The site considered here on peptidase inhibitor I78 poses a problem of mixed chemistry. Phenylalanine, leucine and valine side chains lie among lysine, arginine and aspartate, so a binder must cover nonpolar surface while accommodating charges of both signs.

Target sequence: MMHRSLTVLLLAIGVSACATMQPPPEPAGPCAVTEPVKMRWAGAKFKLRDRDAVRHDAQARIARVLRPGDPATMDFRPERLNIMVDDFGQITDLTCG

Starting design, a helical minibinder of 63 residues: SEAERLRRAYLRPIRAVIEEARREGRPTAEGLDRVKGLLFDMLINDLIPAEEAEAILGEYRAA

Modelled complex:
Amino acid sequence: MMHRSLTVLLLAIGVSACATMQPPPEPAGPCAVTEPVKMRWAGAKFKLRDRDAVRHDAQARIARVLRPGDPATMDFRPERLNIMVDDFGQITDLTCG
Amino acid sequence: SEAERLRRAYLRPIRAVIEEARREGRPTAEGLDRVKGLLFDMLINDLIPAEEAEAILGEYRAA
Repeated sequence: MMHRSLTVLLLAIGVSACATMQPPPEPAGPCAVTEPVKMRWAGAKFKLRDRDAVRHDAQARIARVLRPGDPATMDFRPERLNIMVDDFGQITDLTCG
Repeated sequence: SEAERLRRAYLRPIRAVIEEARREGRPTAEGLDRVKGLLFDMLINDLIPAEEAEAILGEYRAA
């Protein structure tokens, strides 16, 4: 095809790769701490740069980090991940609320 | 570097609390909590190795 060369060019412009560069969708919730999430993060050293990754893995729209002795509100928020850490930043528990 | 500047900014108040404990001859619960909080912020921001943070806590308790 002389004019079918345009069709080959359009196939080369297949932009499926661009879709793979889109940011992941925000989690819809509610927060869920599944066994894979626990296996990935529990016992790990928490780093602030990883907060959004932990949140996303638990499908949470928000997250808070709780240290020993932190005052925690008694409210329950089904969209919130609680990342519980010890004094040296090791994740001791992951819960929703 | 920015990391070195941040590290020094955290260590300065930590050293001040340790020096206060030395002058008064003992650590306090309030001083311990302050040192722990500053070290925690350094740890989660990769500004201090865990073993160094443990050593600093030991230094405070031995004051």

Nothing here has been measured; all structures and effects on binding are computed.

At the start, the binder's second helix sets Lys36 against target Asp87, Phe40 against target Arg67, Val85 and Gly89, and Ile44 against target Phe46. In the following loop, Asp46 pairs with target Lys47 and Arg49, while the third helix meets target Phe88. Each mutant is made from the running best, initially this design, and compared with it.

## Mutant 1: I44W and N45V

For the I44W and N45V variant, the predicted affinity declines sharply. In the starting design, binder Ile44 rests against target Phe46 and shares a backbone hydrogen bond with target Leu48, which binder Asn45 only grazes. The mutant cannot be placed reliably on the target. Tryptophan may be too bulky for this close approach, but the two changes are not separated, and neither is kept.

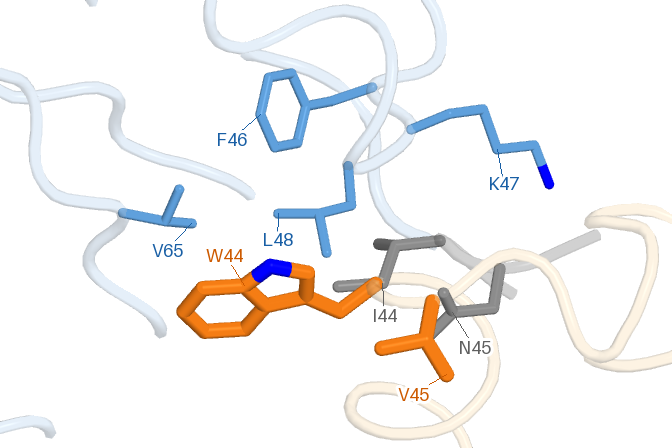
I44W and N45V near target Phe46, Lys47, Leu48 and Val65, with old side chains in gray, new ones in orange and target residues in blue. Only one of the repeated predictions is pictured each time, with dashes for its possible hydrogen bonds; the text follows the consensus of the predictions, so the two can differ.

## Mutant 2: F40R

With F40R in place, binding is predicted to be weaker than for the running best. Binder Phe40 lies across target Arg67, Val85 and Gly89, whereas the arginine mutant has no dependable binding geometry. The change plausibly costs aromatic packing and brings a positive charge close to Arg67. Phenylalanine stays.

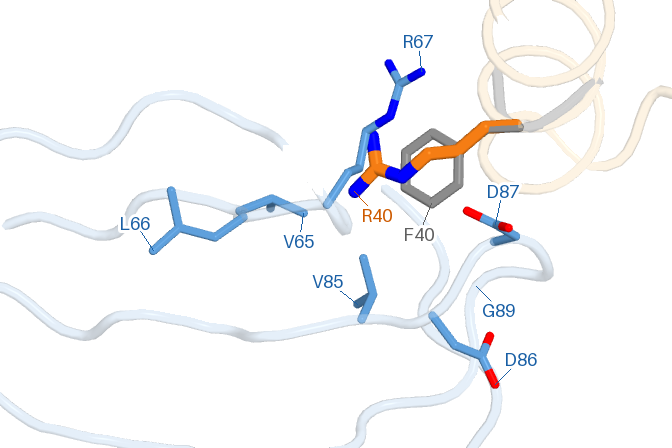
F40R laid onto the earlier design's pose, near target Val65, Arg67, Val85, Asp87 and Gly89.

## Mutant 3: R15Q and I44N

R15Q with I44N, compared with the running best, is predicted to reduce affinity greatly. Binder Arg15, in the first helix, has no persistent contact with the target, so suspicion falls on the polar amide that replaces isoleucine beside target Phe46. This remains an inference, since the changes come together and yield no trustworthy complex. Both are dropped.

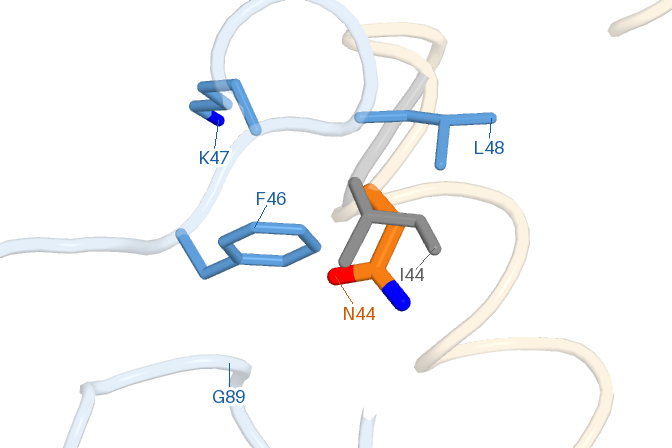
I44N laid onto the earlier design's pose, near target Phe46, Lys47, Leu48 and Gly89.

## Mutant 4: L43V and D46E

The L43V and D46E variant is expected to bind more strongly. Binder Leu43 lies against target Phe88 and makes a backbone hydrogen bond to target Lys47; valine loses that bond and only brushes the ring. The longer Glu46 in the binder's loop gives up the salt bridge to target Lys47, keeps the one to Arg49 and packs along both residues.

Elsewhere, binder Phe40 gains contact with target Asp87, and binder Ala53 with Phe88. The helices may be settling differently, although neither change can be credited alone. This mutant becomes the running best.

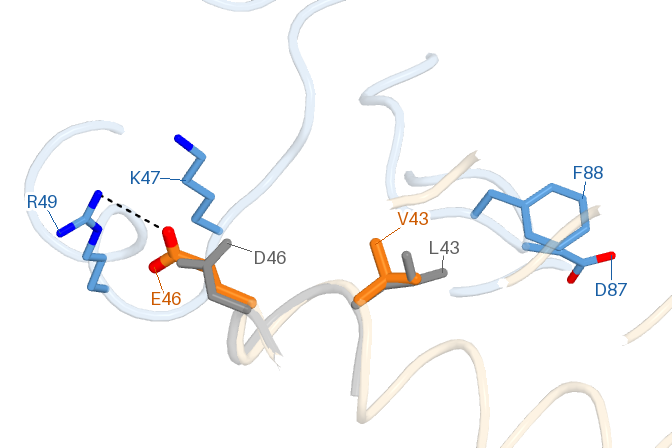
L43V and D46E with target Lys47, Arg49, Asp87 and Phe88.

## Mutant 5: G37E and I44V

For the G37E and I44V variant, the computed affinity falls steeply. Binder Gly37 lies at the edge of contact with target Arg67, and glutamate might lack room there despite its complementary charge. Valine meanwhile shortens the side chain facing target Phe46. With no reliable structure, this mutant alone cannot apportion the loss, and the running best stands.

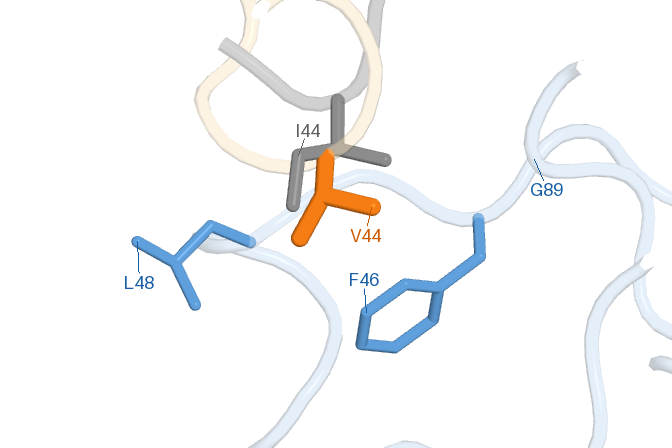
The I44V change with target Phe46, Leu48 and Gly89.

## Mutant 6: E54K

With E54K in place, modelled binding is stronger than for the running best. Residue 54, in the binder's third helix, leans on target Phe88 before and after, so the contacts do not explain the gain. Lysine may suit the ring better through its longer hydrocarbon stem, or its charge may suit a target loop that carries Asp87. The change is carried forward.

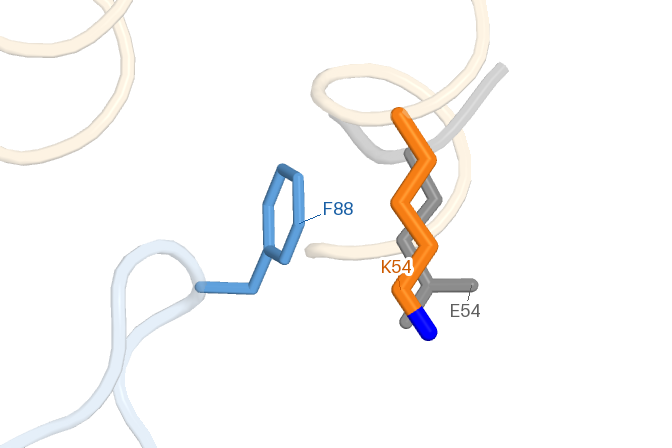
E54K beside target Phe88.

## Mutant 7: L57V

L57V, compared with the running best, is predicted to enhance affinity. Both leucine and valine at this third-helix position touch target Phe88, and no new contact accounts for the difference. The shorter side chain may let the ring sit more comfortably against the helix. Val57 joins Val43, Glu46 and Lys54 in the running best.

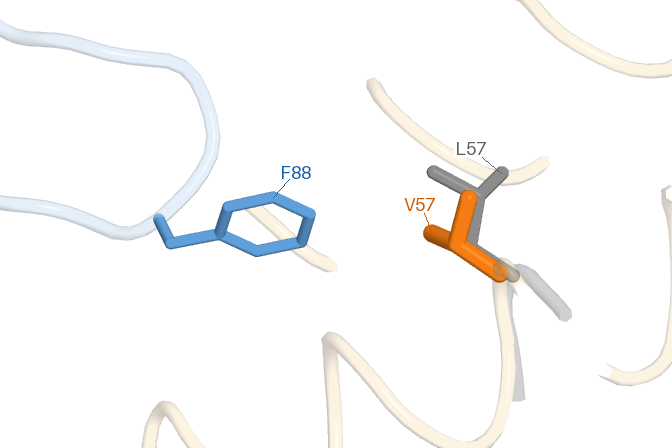
L57V beside target Phe88.

## Mutant 8: K54S

The K54S variant is expected to bind far less strongly. Serine still reaches target Phe88, and binder Phe40 even adds a contact with target Val65, so the contacts give little warning. Serine lacks both the length and the positive charge of lysine. Since glutamate also ranks below lysine, both properties may matter. Lys54 is retained.

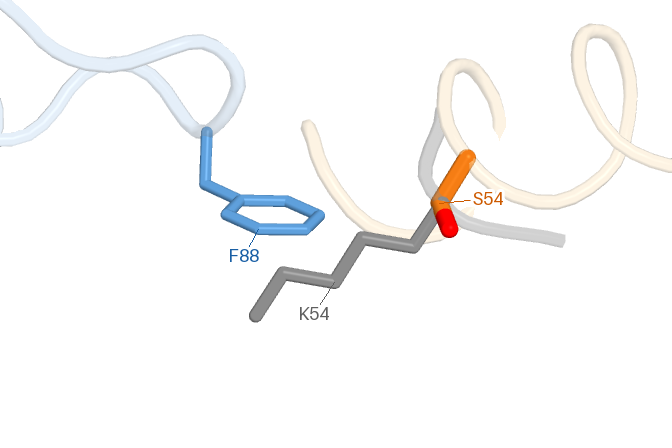
K54S beside target Phe88.

## Mutant 9: F40N

For the F40N variant, the predicted affinity drops markedly. In the running best, binder Phe40 spans target Arg67, Val85 and Asp87; with asparagine, no well-defined complex emerges. A small polar amide probably cannot replace the broad ring that covers the valine and the stems of its charged neighbours. The change is discarded.

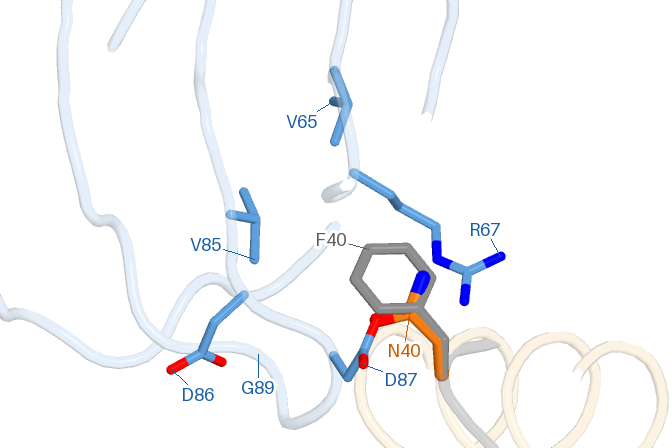
F40N laid onto the earlier design's pose, near target Val65, Arg67, Val85 and Asp87.

## Mutant 10: K36D and I44E

With K36D and I44E in place, binding is predicted to be much weaker than for the running best. The first change replaces the salt-bridge partner of target Asp87 with a like charge. The second puts a carboxylate where binder Ile44 now nestles against both Phe46 and Leu48 of the target. Either could explain why the mutant finds no convincing placement, and neither is kept.

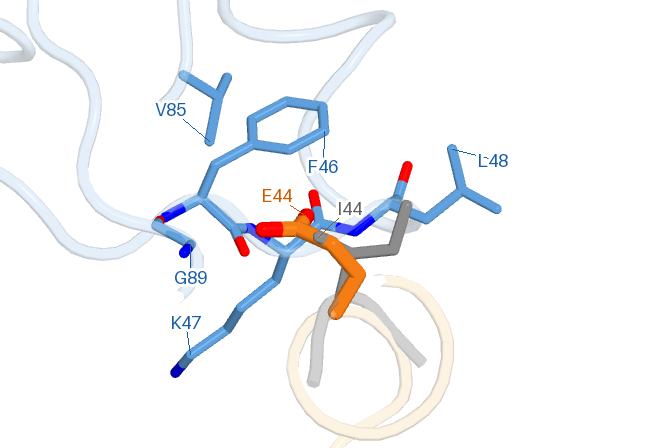
I44E laid onto the earlier design's pose, near target Phe46, Lys47, Leu48 and Val85.

## Mutant 11: K36Y

K36Y is predicted to reduce affinity greatly relative to the running best. Tyrosine keeps contact with target Asp87 and also reaches Phe88, but the salt bridge to Asp87 is gone. The added packing apparently does not repay the loss of the charge pair, so the binder keeps Lys36.

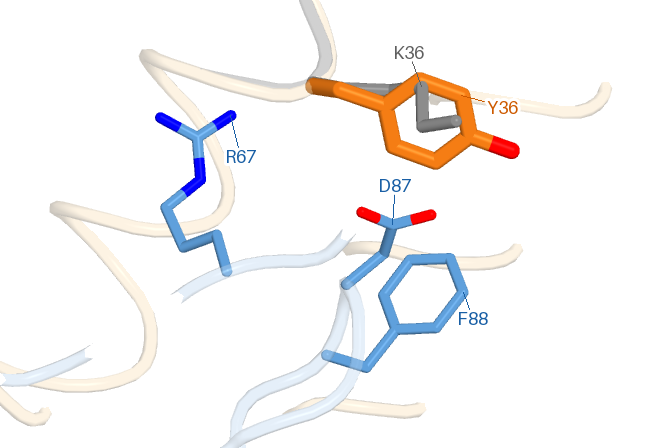
K36Y with target Arg67, Asp87 and Phe88.

## Mutant 12: F40E

The F40E variant is expected to bind much less strongly. Glutamate could in principle pair with target Arg67, but no credible bound arrangement is found. In place of the ring, it would probably have to shed water over target Val85 and approach the like charge of Asp87. Neither sign of charge has matched Phe40, which stays.

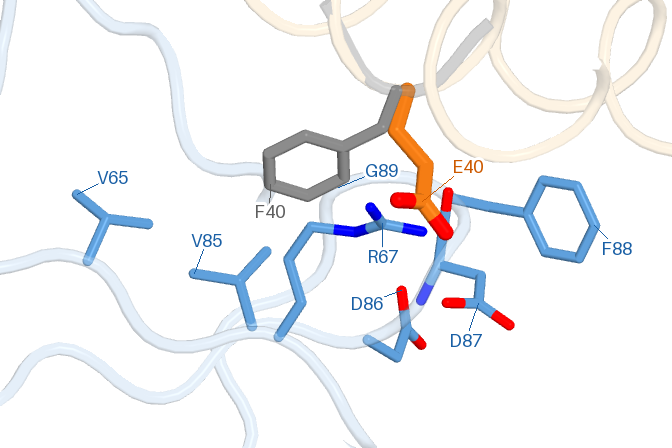
F40E laid onto the earlier design's pose, near target Arg67, Val85, Asp86 and Asp87.

## Mutant 13: I44Q

For the I44Q variant, the modelled affinity declines severely. This single change is enough to leave the binder's position on the target uncertain. Target Phe46 and Leu48 offer nonpolar side chains, which presumably suit isoleucine but cannot satisfy the hydrogen-bonding needs of an amide. The running best is unchanged.

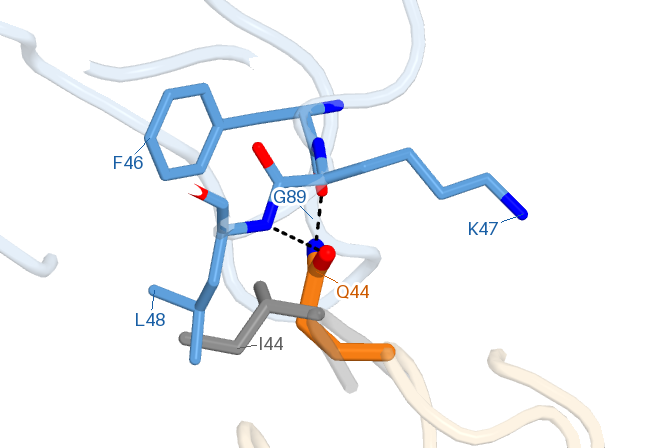
I44Q with target Phe46, Lys47, Leu48 and Gly89.

## Mutant 14: G37S and F40H

With G37S and F40H in place, computed binding is far weaker than for the running best. Histidine offers a smaller, more polar ring to target Arg67, Val85 and Asp87, while serine adds a side chain near Arg67. The predicted complex is too uncertain to show which matters more, and both changes are set aside.

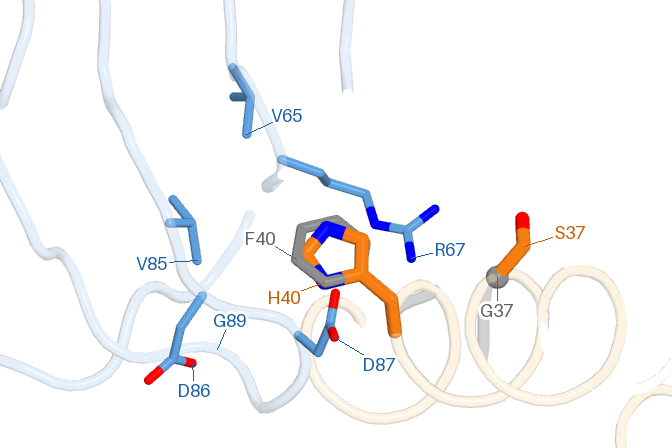
G37S and F40H laid onto the earlier design's pose, near target Val65, Arg67, Val85 and Asp87.

## Mutant 15: I44V

I44V, compared with the running best, is predicted to leave affinity about the same. Valine preserves the packing against target Phe46 and Leu48 and the backbone hydrogen bond to Leu48, so a slightly smaller branched hydrocarbon seems sufficient. This points to G37E as the likely liability in mutant 5, although the binder has since changed at positions 54 and 57. With no clear gain, Ile44 remains.

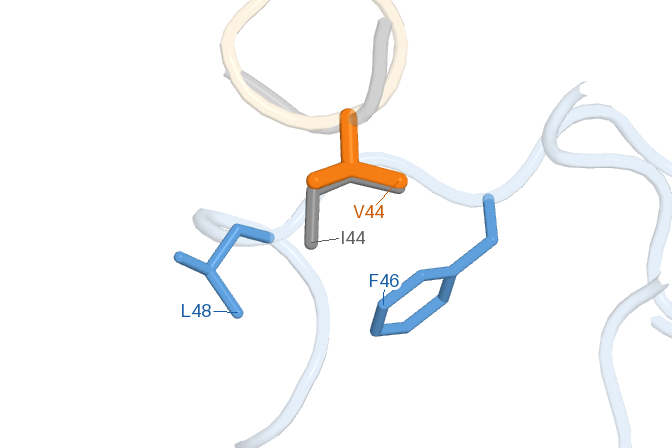
I44V with target Phe46 and Leu48.

## Mutant 16: F40H and N45E

The F40H and N45E variant is expected to bind far more weakly. It alters the ring over target Arg67, Val85 and Asp87, and adds a charge where binder Asn45 skims target Leu48. Its own contacts cannot be assigned with confidence. F40H is shared with mutant 14, which makes it a suspect, but it is never tested alone. Neither change is adopted.

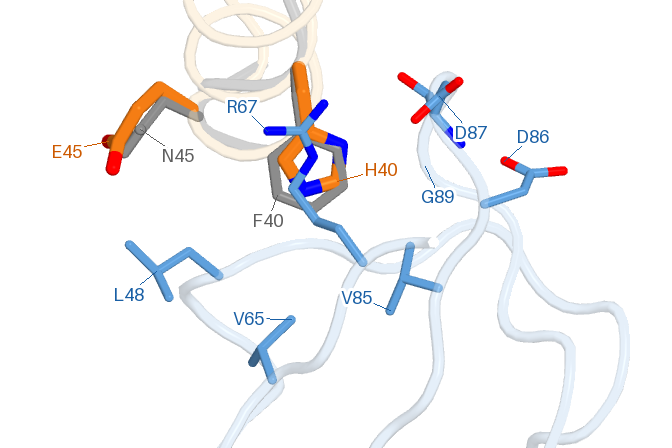
F40H and N45E laid onto the earlier design's pose, near target Leu48, Arg67, Val85 and Asp87.

## Mutant 17: A53F

For the A53F variant, the predicted affinity falls sharply. Binder Ala53 touches target Phe88, and phenylalanine extends to Asp87 as well. Binder Phe40 gains contact with target Val65, and binder Ala50 with Phe88. However, binder Lys36 no longer packs against Asp87, nor Val57 against Phe88. The large ring appears to displace more useful interactions, and alanine is kept.

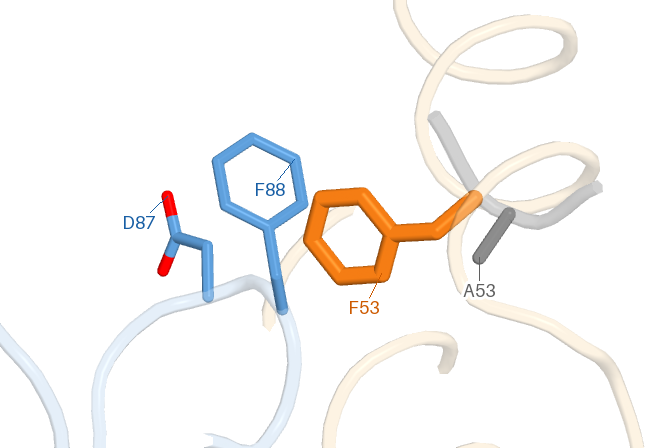
A53F with target Asp87 and Phe88.

## What the site asks of a binder

The best design overall is mutant 7, which carries L43V, D46E, E54K and L57V. It is predicted to bind far more strongly than the starting design, and its interface is modelled with confidence.

Final sequence: SEAERLRRAYLRPIRAVIEEARREGRPTAEGLDRVKGLLFDMVINELIPAEEAKAIVGEYRAA

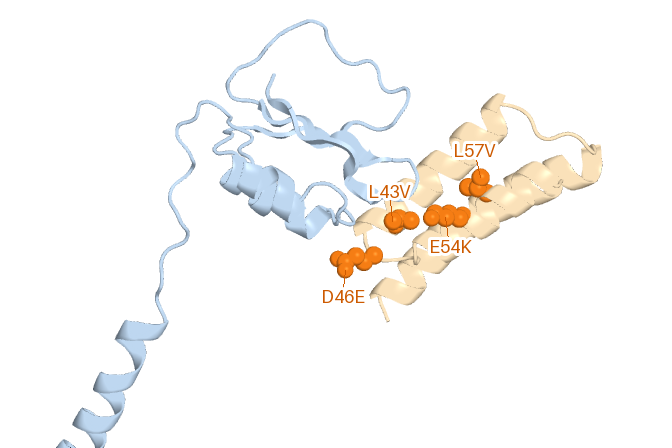
The whole final complex, with the target in pale blue, the binder in pale orange and the side chains that differ from the start as orange spheres.

On the binder's second helix, the predictions favor Lys36 as a positive partner for target Asp87, Phe40 as a nonpolar ring across target Arg67, Val85 and Asp87, and isoleucine or valine at 44 against target Phe46 and Leu48. Binder Val43 and Glu46 are favored as a pair, with the glutamate bridging to target Arg49. On the third helix, the preferred surroundings for target Phe88 are a small Ala53, a long, positive Lys54 and a compact, nonpolar Val57.

The predictions weigh against polar or charged replacements at binder positions 40 and 44, loss of lysine at 36 or 54, a bulky ring at 53 and, less certainly, glutamate at 37. They favor side chains matched in size and charge to their neighbours over those that simply touch more of the target.